The target is a DUF1292 domain-containing protein, possibly a single domain of it: MSVSIKEAAMRRDEEGSYVGKTVFELEGHKAGYEINFFSKKGKDWDYSLSFADEPGSEELFLELDARLEEDDELFDLLLDAALDAEQA

The starting binder is a nanobody (VHH), numbered sequentially along its chain: QVQLVESGGGLVQAGGSLRLSCAASGFDFPFVQWWWYRQAPGKEREWVAAIRVLDDETWYADSVKGRFTISRDNAKNTVYLQMNSLKPEDTAVYYCNVLEVKFGLPSQFYWGQGTQVTVSA

Predicted structure:
Amino acid sequence: MSVSIKEAAMRRDEEGSYVGKTVFELEGHKAGYEINFFSKKGKDWDYSLSFADEPGSEELFLELDARLEEDDELFDLLLDAALDAEQA
Amino acid sequence: QVQLVESGGGLVQAGGSLRLSCAASGFDFPFVQWWWYRQAPGKEREWVAAIRVLDDETWYADSVKGRFTISRDNAKNTVYLQMNSLKPEDTAVYYCNVLEVKFGLPSQFYWGQGTQVTVSA
């Protein structure tokens, strides 16, 4: 499914941990999303999904959240956008 | 069991102010994002304001920008809606809504029961 990246960022906090985000849209979804990433060493990643601003369908949100757990290609695309933004 | 309880609603004259509160209890996992919605009789429920927990960024529906402010008190697990310059068109039941992220389990949305706001001309 087509993913449109709108914004991405990654930074290190005072402890050297990664804190990042990717703001994106999906084809077929009216709401925009933000995924926030956290990792102490850049190897194991925690994330949280939220609506970027105006909330959309809860059902579609929960389906996307579940797919992020299973779809490594989608997850890596979103994470890489944030990681690439650190070096910009 | 997450429970959200709204309070602070009531009857107010146009131009007046009210402050709504939504207190959460029974949660085991962090919240990510909170919303206020409202629903007037015979109308669809519409979102009003949102706040993201990570950075306290806020967003508002155009109809309330500049008049309403969402905020939260992390120590109390409570979100607020300060409503100023109220208009009769703001009359509605106001609902609190929250997203709980459950590690290793599906995330879940929870809704409060609502609090009535009535703005008289």
């Amino acid at each position: 499914m087509s993913v449109s990246i709108k914004e991405a960022a990654m930074r290190r906090d005072e402890e050297g941990s990664y804190v990042g985000k990717t703001v994106f849209e999906l084809e077929g979804h009216k709401a925009g999303y933000e995924i926030n990433f956290f990792s102490k060493k850049g190897k194991d990643w925690d994330y949280s999904l939220s609506f970027a601003d105006e909330p959309g369908s809860e059902e579609l949100f929960l389906e996307l959240d579940a797919r992020l757990e299973e779809d490594d290609e989608l997850f890596d695309l979103l994470l890489d956008a944030a990681l690439d933004a650190e070096q910009a | 069991q997450v429970q959200l309880v709204e309070s602070g609603g009531g009857l107010v004259q146009a131009g007046g102010s009210l402050r709504l509160s939504c207190a959460a209890s029974g949660f085991d996992f962090p919240f990510v994002q909170w919303w206020w919605y409202r629903q007037a009789p015979g109308k669809e429920r519409e979102w009003v304001a949102a706040i993201r927990v990570l950075d306290d960024e806020t967003w508002y529906a155009d109809s309330v920008k500049g008049r309403f402010t969402i905020s939260r008190d992390n120590a109390k697990n409570t979100v607020y809606l300060q409503m100023n310059s109220l208009k009769p068109e703001d009359t509605a039941v106001y609902y609190c809504n929250v997203l709980e992220v459950k590690f290793g389990l599906p995330s879940q949305f929870y809704w409060g029961q609502g609090t009535q706001v009535t703005v008289s001309a």

Every structure and outcome here comes from computational prediction, and nothing has been measured in a laboratory.

The first variant makes the substitution Leu105→Arg in CDR3 of the starting design, which serves as the baseline until a variant improves on it. Leu105 has no lasting contact with the target. The predicted effect is neutral, and the substitution is not kept. The arginine lies against target Tyr47 and Glu69, hydrogen-bonding to the former and forming a salt bridge with the latter. These bonds may only just repay the cost of desolvating and ordering a flexible side chain.

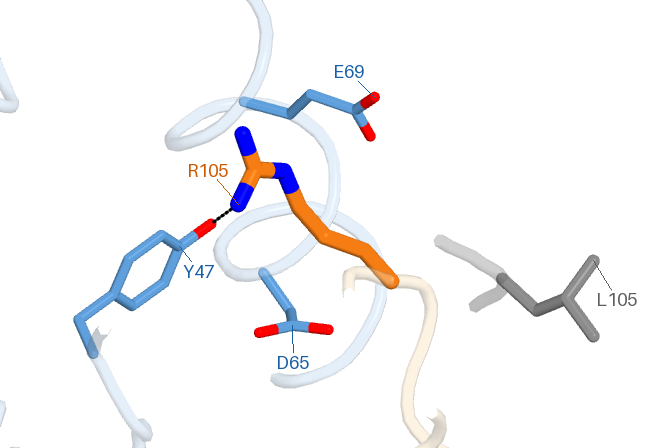
Leu105→Arg, with the old side chain in gray, the new one in orange, and target Tyr47, Asp65 and Glu69 in blue. Each close-up shows one of several predicted models, with close polar atoms joined by dashes; the text counts only contacts that most of the models share.

Phe109→Tyr adds a hydroxyl to a CDR3 ring that nestles among target Phe51, Glu58, Phe61 and Leu62. The substitution is predicted to destabilize the complex severely. No reliable binding geometry emerges, so the cause must be inferred: this largely hydrophobic pocket probably has little room for a hydroxyl, or no suitably placed partner for it.

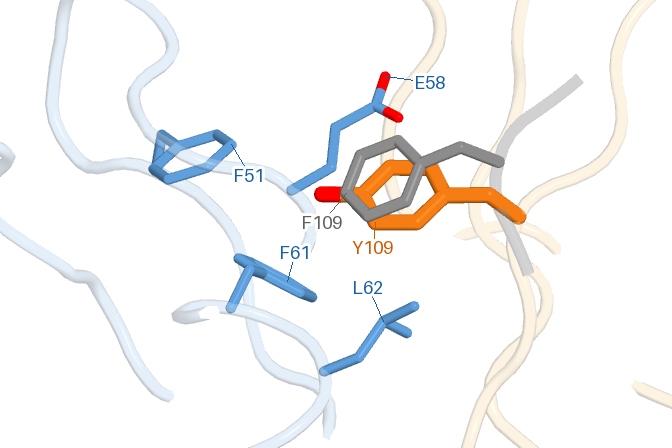
Phe109→Tyr among target Phe51, Glu58, Phe61 and Leu62.

Ser107→Asp + Phe109→Arg replaces the same ring along with a CDR3 serine that hydrogen-bonds to target Asp65. This variant is predicted to bind far more weakly, and its position on the target is uncertain. Aspartate could repel Asp65, while arginine would bring a charge among nonpolar side chains. Either or both could be responsible.

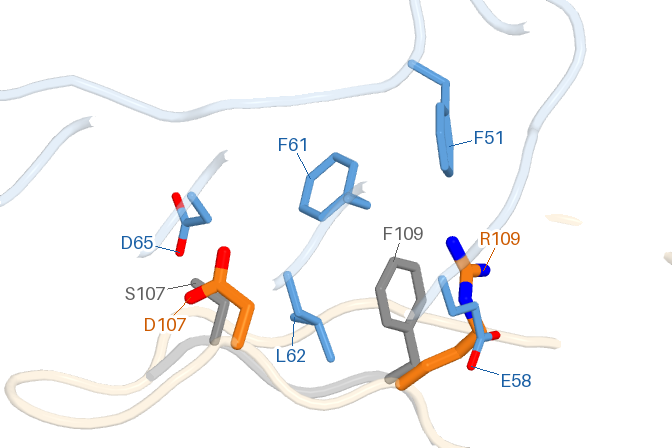
Ser107→Asp + Phe109→Arg overlaid on the baseline pose, with target Phe51, Glu58, Phe61, Leu62 and Asp65.

In Arg52→His + Phe109→Tyr, the change at the pocket is paired with one in CDR2, where Arg52 forms a salt bridge with target Glu34. The predicted effect is strongly negative, with no well-defined complex. Histidine, shorter and mostly uncharged, is unlikely to preserve the bridge, but Tyr109 alone already produces a loss of this order.

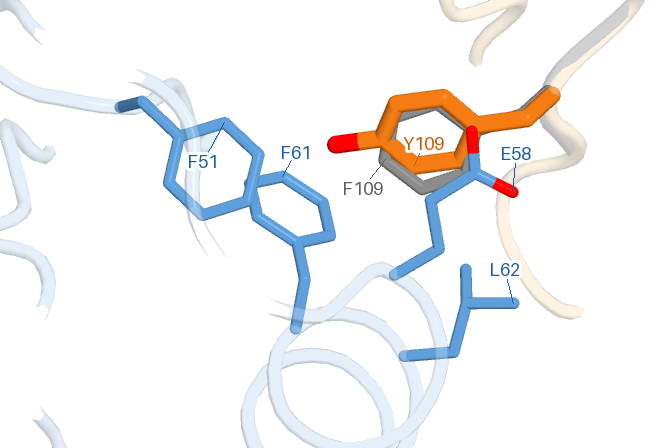
Phe109→Tyr from this variant, set on the baseline pose beside target Phe51, Glu58, Phe61 and Leu62.

Arg52→Ser + Ser107→Gly shortens the binder side chains that reach target Glu34 and Asp65, respectively. The pair is computed to be unfavorable. Neither new residue keeps a steady hold on the target, and the nanobody shifts: its Asp55 forms a salt bridge with target Lys21, its Phe103 meets target Asp46, and its framework Trp111 no longer rests against target Glu58. The original polar contacts may help set the binder's orientation, and the new ones apparently do not make up for them.

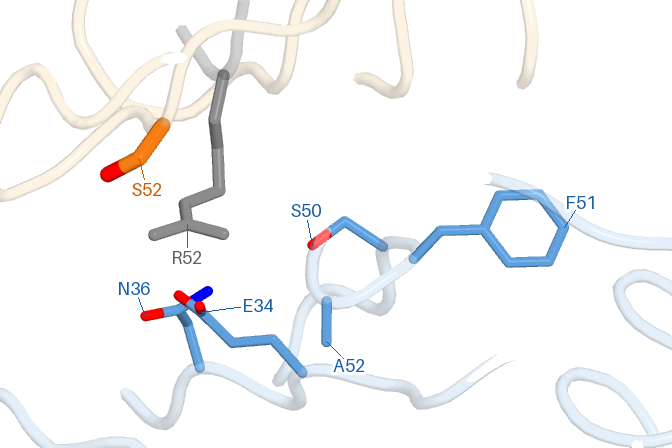
Arg52→Ser near target Glu34, Asn36, Ser50, Phe51 and Ala52.

Trp35→Tyr + Phe109→Leu alters aromatic residues that share target Phe51 as a partner. Trp35, in CDR1, also touches target Pro55, while Phe109 occupies the pocket. The variant is predicted to bind much more weakly and cannot be placed with confidence. Both replacements are smaller and plausibly cover the hydrophobic surface less well, though their effects cannot be separated.

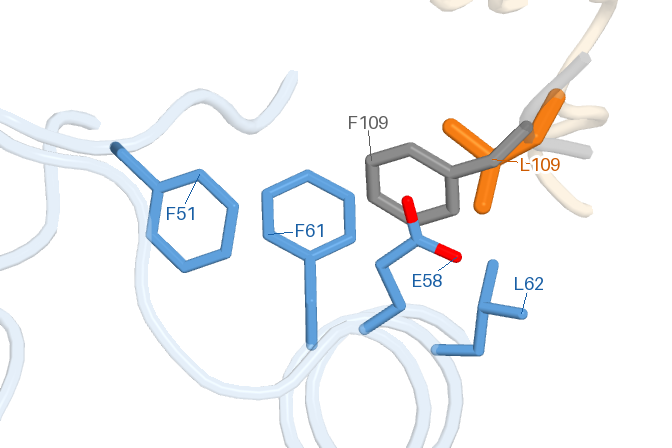
Phe109→Leu with target Phe51, Glu58, Phe61 and Leu62.

Phe29→Tyr + Pro106→Ser changes a CDR1 residue and a CDR3 residue, neither in regular contact with the target. Together they are predicted to stabilize the complex, and the variant becomes the baseline. Tyr29 and Ser106 do not engage the target either, so direct contacts leave the gain unexplained. A change in the loops' preferred shapes is possible, but neither substitution can be credited individually.

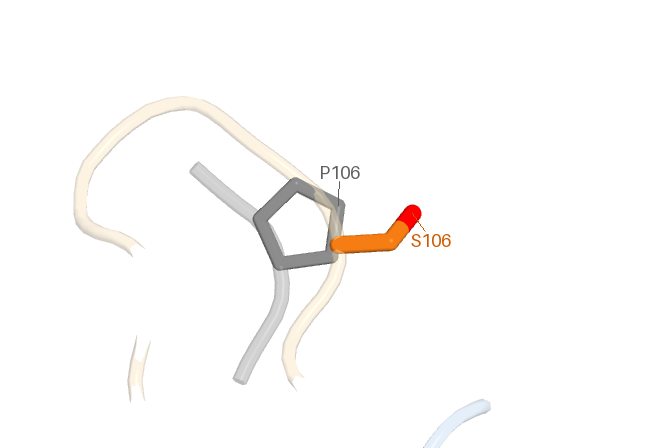
Pro106→Ser, with no target residue near enough to be drawn.

Arg52→Tyr + Phe109→Asn is made on this new baseline, where Arg52 hydrogen-bonds to target Ser50 as well as pairing with Glu34, and Phe109 sits in its usual pocket. The combination is computed to be highly unfavorable and yields no dependable pose. Tyrosine has no positive charge to offer Glu34, and a small, polar asparagine is probably a poor substitute for a buried ring.

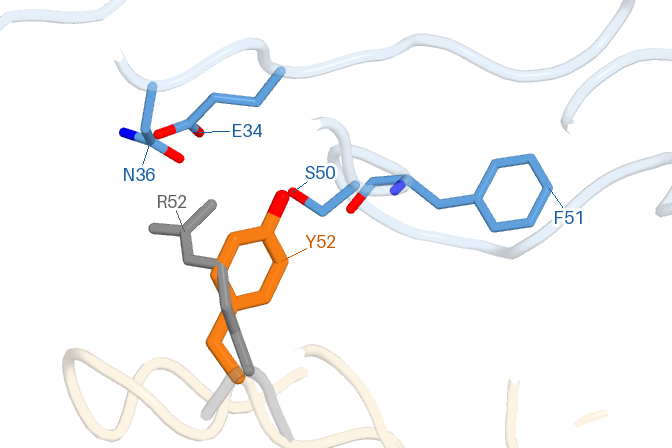
Arg52→Tyr superimposed on the baseline pose, with target Glu34, Asn36, Ser50 and Phe51.

Arg52→Tyr + Ser107→Lys leaves Phe109 in place while replacing the arginine bonded to target Glu34 and Ser50 and the serine bonded to target Asp65. Much weaker binding is predicted, and the arrangement of the complex is unresolved. Lysine might in principle pair with Asp65, but any such attraction seems insufficient when a bulky, neutral ring also displaces the arginine.

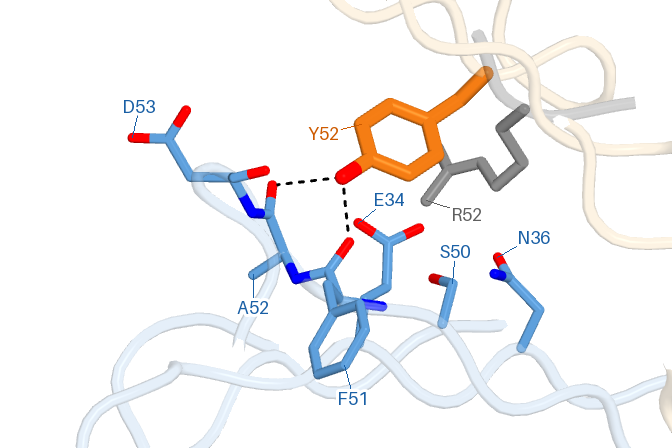
Arg52→Tyr beside target Glu34, Asn36, Ser50, Phe51, Ala52 and Asp53.

Leu99→Pro affects a residue at the start of CDR3 that leans on target Phe61. The predicted effect is large and negative, and the binder finds no convincing placement. Proline has less reach than leucine, lacks an amide hydrogen and restricts the backbone, so it may both remove a hydrophobic contact and distort the base of the loop.

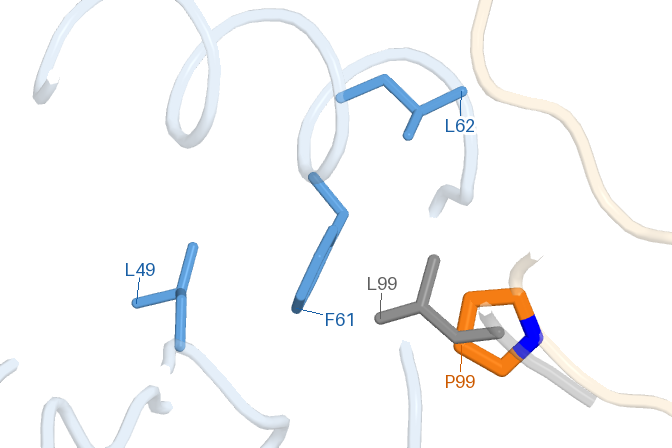
Leu99→Pro laid onto the baseline pose, near target Leu49, Phe61 and Leu62.

Val101→Pro puts a proline further along CDR3, in place of a valine with no persistent target contact. The substitution is computed to be neutral, and the baseline keeps its valine. Pro101 likewise stays clear of the target, and in this sequence the loop appears able to accommodate it.

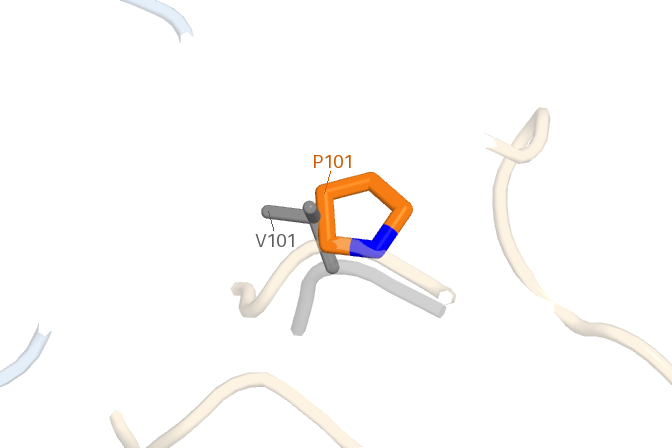
Val101→Pro, with no target residue within drawing distance.

Arg52→Lys + Leu54→Asn modifies CDR2, where Arg52 bonds to target Glu34 and Ser50, and Leu54 rests on target Asn36 and Phe38. The variant is predicted to bind more weakly. Lys52 preserves the salt bridge but not the bond to Ser50, and Asn54 only grazes Glu34 and Asn36. Binder Trp59 also loses a hydrogen bond to the backbone of target Ala52, while binder Val101 and Phe103 gain contacts with target Ser48 and Tyr47. Charge alone thus seems insufficient in this loop: arginine's additional hydrogen bonding, leucine's packing or both may matter.

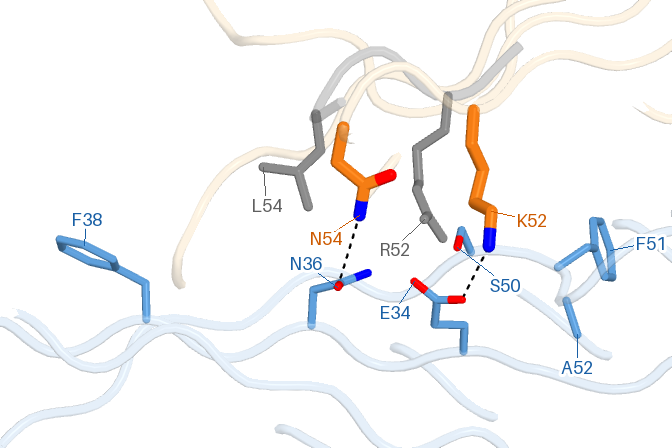
Arg52→Lys + Leu54→Asn facing target Glu34, Asn36, Phe38 and Ser50.

Val32→Asn introduces an amide in CDR1, where the valine only brushes target Ser48, Leu49 and Ser50. This variant is predicted to bind more tightly, so Asn32 joins Tyr29 and Ser106 in the baseline. The asparagine hydrogen-bonds to the backbone of target Leu49, while binder Ser107 loses its bond to target Asp65. The likely benefit is that a loose nonpolar contact becomes a directional bond to a target strand, close to where binder Gln33 already holds the same strand.

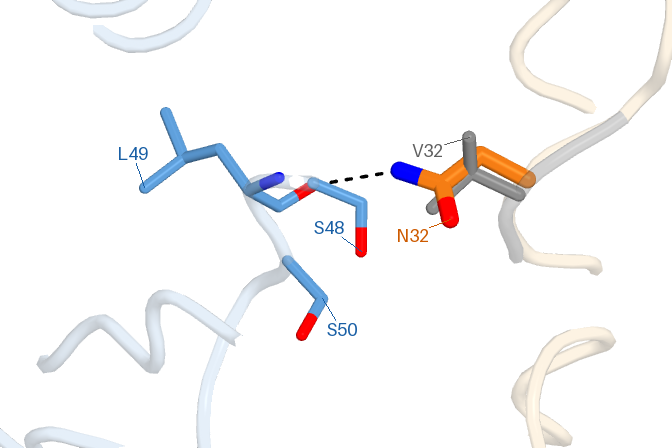
Val32→Asn alongside target Ser48, Leu49 and Ser50.

Val101→Pro is now made on the baseline containing Asn32, where the valine still has no steady partner on the target. Here it is predicted to destabilize the complex greatly. Pro101 makes no lasting contact, and binder Ser107 even regains its hydrogen bond to target Asp65, so the contacts do not account for the loss. Perhaps the loop shape imposed by proline is compatible with Val32 but conflicts with the arrangement favored by Asn32. A substitution tolerated in one background needs testing again in another.

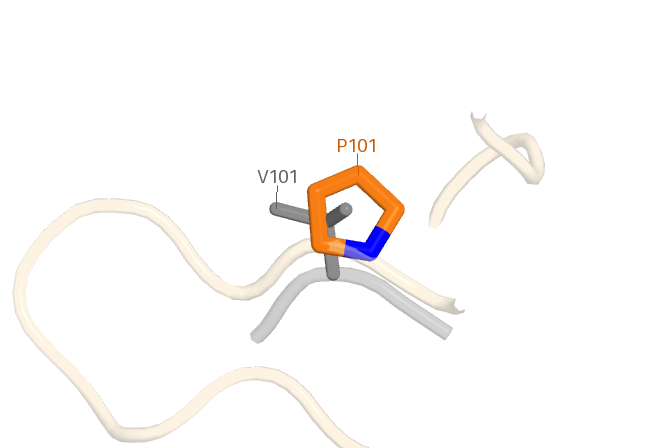
Val101→Pro in the Asn32 background, with no target residue close enough to show.

Gln33→Lys + Leu105→Arg adds positive charge to CDR1 and CDR3. Gln33 hydrogen-bonds to the backbone of target Phe51, whereas Leu105 has no regular contact. The predicted effect is strongly negative, and no trustworthy pose results. Suspicion falls on Lys33, which cannot reproduce an amide's ability to both donate and accept hydrogen bonds. However, Arg105 is known to be neutral only in the starting design, so it may contribute.

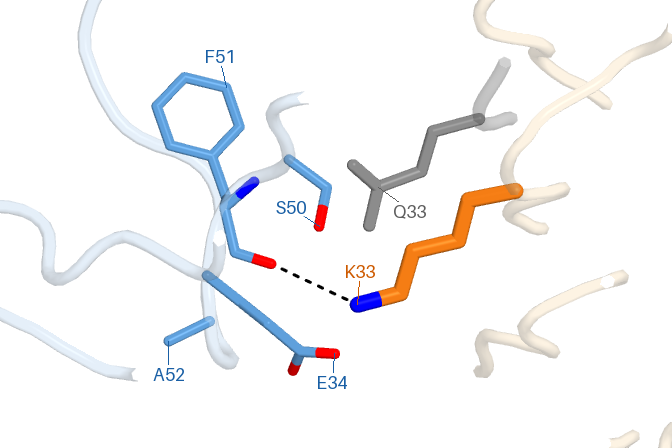
Gln33→Lys near target Glu34, Ser50, Phe51 and Ala52.

Val101→Pro + Ser107→Thr replaces the noncontacting valine and a serine that now only skims target Leu62 and Asp65. The pair is computed to be very unfavorable. Thr107 packs against Leu62 and hydrogen-bonds to Asp65, while Pro101 remains unengaged. Since the proline alone causes a large loss on this baseline, it probably dominates, and the threonine's contacts do not rescue the variant.

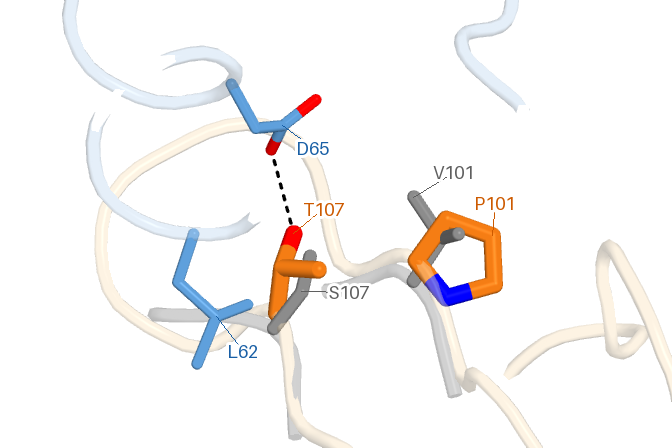
Val101→Pro + Ser107→Thr with target Leu62 and Asp65.

Leu99→Pro + Ser107→Thr changes the same lightly engaged serine together with the leucine that contacts target Phe61. This variant is predicted to bind far more weakly, with no settled position on the target. The result resembles that of Leu99→Pro alone and is consistent with disruption at the base of CDR3.

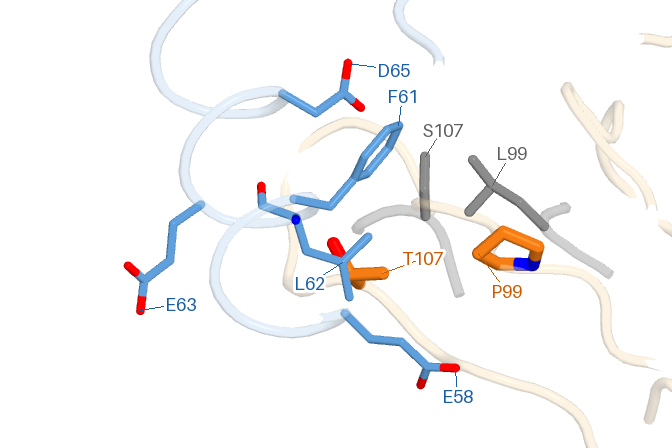
Leu99→Pro + Ser107→Thr overlaid on the baseline pose, with target Glu58, Phe61, Leu62, Glu63 and Asp65.

Gln33→Lys + Ser107→Thr exchanges the glutamine bonded to the backbone of target Phe51 and the serine beside target Leu62 and Asp65. The substitutions are predicted to destabilize the complex sharply, leaving its geometry in doubt. Both variants containing Lys33 fare alike, which suggests that the backbone bond matters, although neither Lys33 nor Thr107 is tested alone.

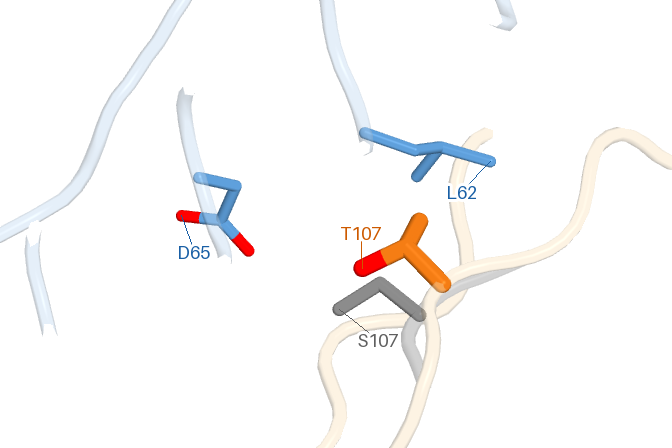
Ser107→Thr placed on the baseline pose, next to target Leu62 and Asp65.

Phe109→Ile puts a branched aliphatic side chain in place of the ring held by target Phe51, Glu58, Phe61 and Leu62. The predicted effect is negative and large. Ile109 still touches Glu58 and Leu62 but no longer reaches either phenylalanine. Binder Arg52 loses its bond to target Ser50, and binder Trp59 its packing against target Ala52. New contacts from binder Val101 to target Ser48 and from the binder's Ser107 backbone to target Asp65 do not compensate. The pocket appears to require the reach and flat face of a phenyl ring as well as hydrophobicity.

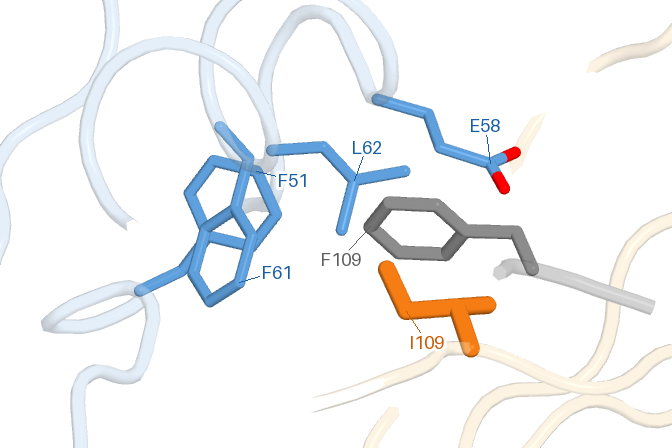
Phe109→Ile among target Phe51, Glu58, Phe61 and Leu62.

The best design overall carries Phe29→Tyr + Val32→Asn + Pro106→Ser. Its interface is modelled with confidence, and it is predicted to bind much more tightly than the starting nanobody. Its sequence is: QVQLVESGGGLVQAGGSLRLSCAASGFDYPFNQWWWYRQAPGKEREWVAAIRVLDDETWYADSVKGRFTISRDNAKNTVYLQMNSLKPEDTAVYYCNVLEVKFGLSSQFYWGQGTQVTVSA

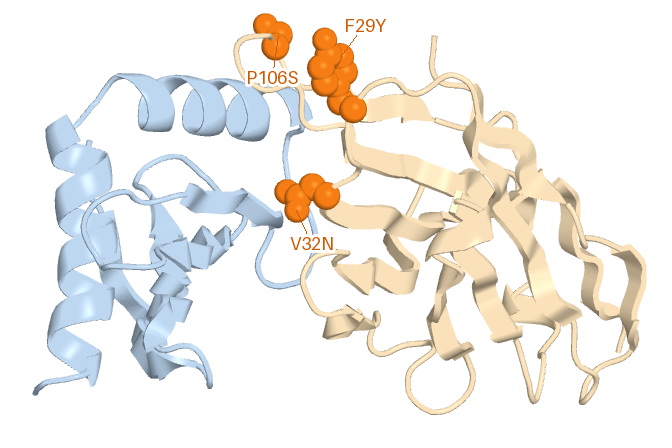
The whole final complex, with the target in pale blue, the binder in pale orange and the side chains that differ from the start as orange spheres.

Against this target, the predictions favor a binder that covers the hydrophobic surface of target Phe51, Pro55, Phe61 and Leu62 with large nonpolar side chains. Binder position 109 calls for phenylalanine, with Leu99 and Trp35 covering neighboring surface. Binder Trp47 lies against target Glu54 and Pro55, Trp59 against Ala52 and Asp53, and Trp111 against Glu58, although no variant tests these tryptophans.

Beside that surface, the predictions favor precisely placed polar groups. Amide side chains at binder positions 32 and 33 bond to the backbone of target Leu49 and Phe51. Arginine at binder position 52 pairs with target Glu34 and hydrogen-bonds to Asn36 and Ser50, with binder Leu54 packed alongside. The binder's Tyr29 and Ser106 are favored as a pair, without steady contacts of their own.

The changes to avoid in the binder are a polar, charged or smaller residue at 109, proline at 99, and proline at 101 once Asn32 is present. Lysine at 33 and replacements for Arg52 also look unfavorable, though that evidence comes only from paired substitutions. Added contacts at the rim, such as the salt bridge from Arg105, do not by themselves ensure tighter predicted binding.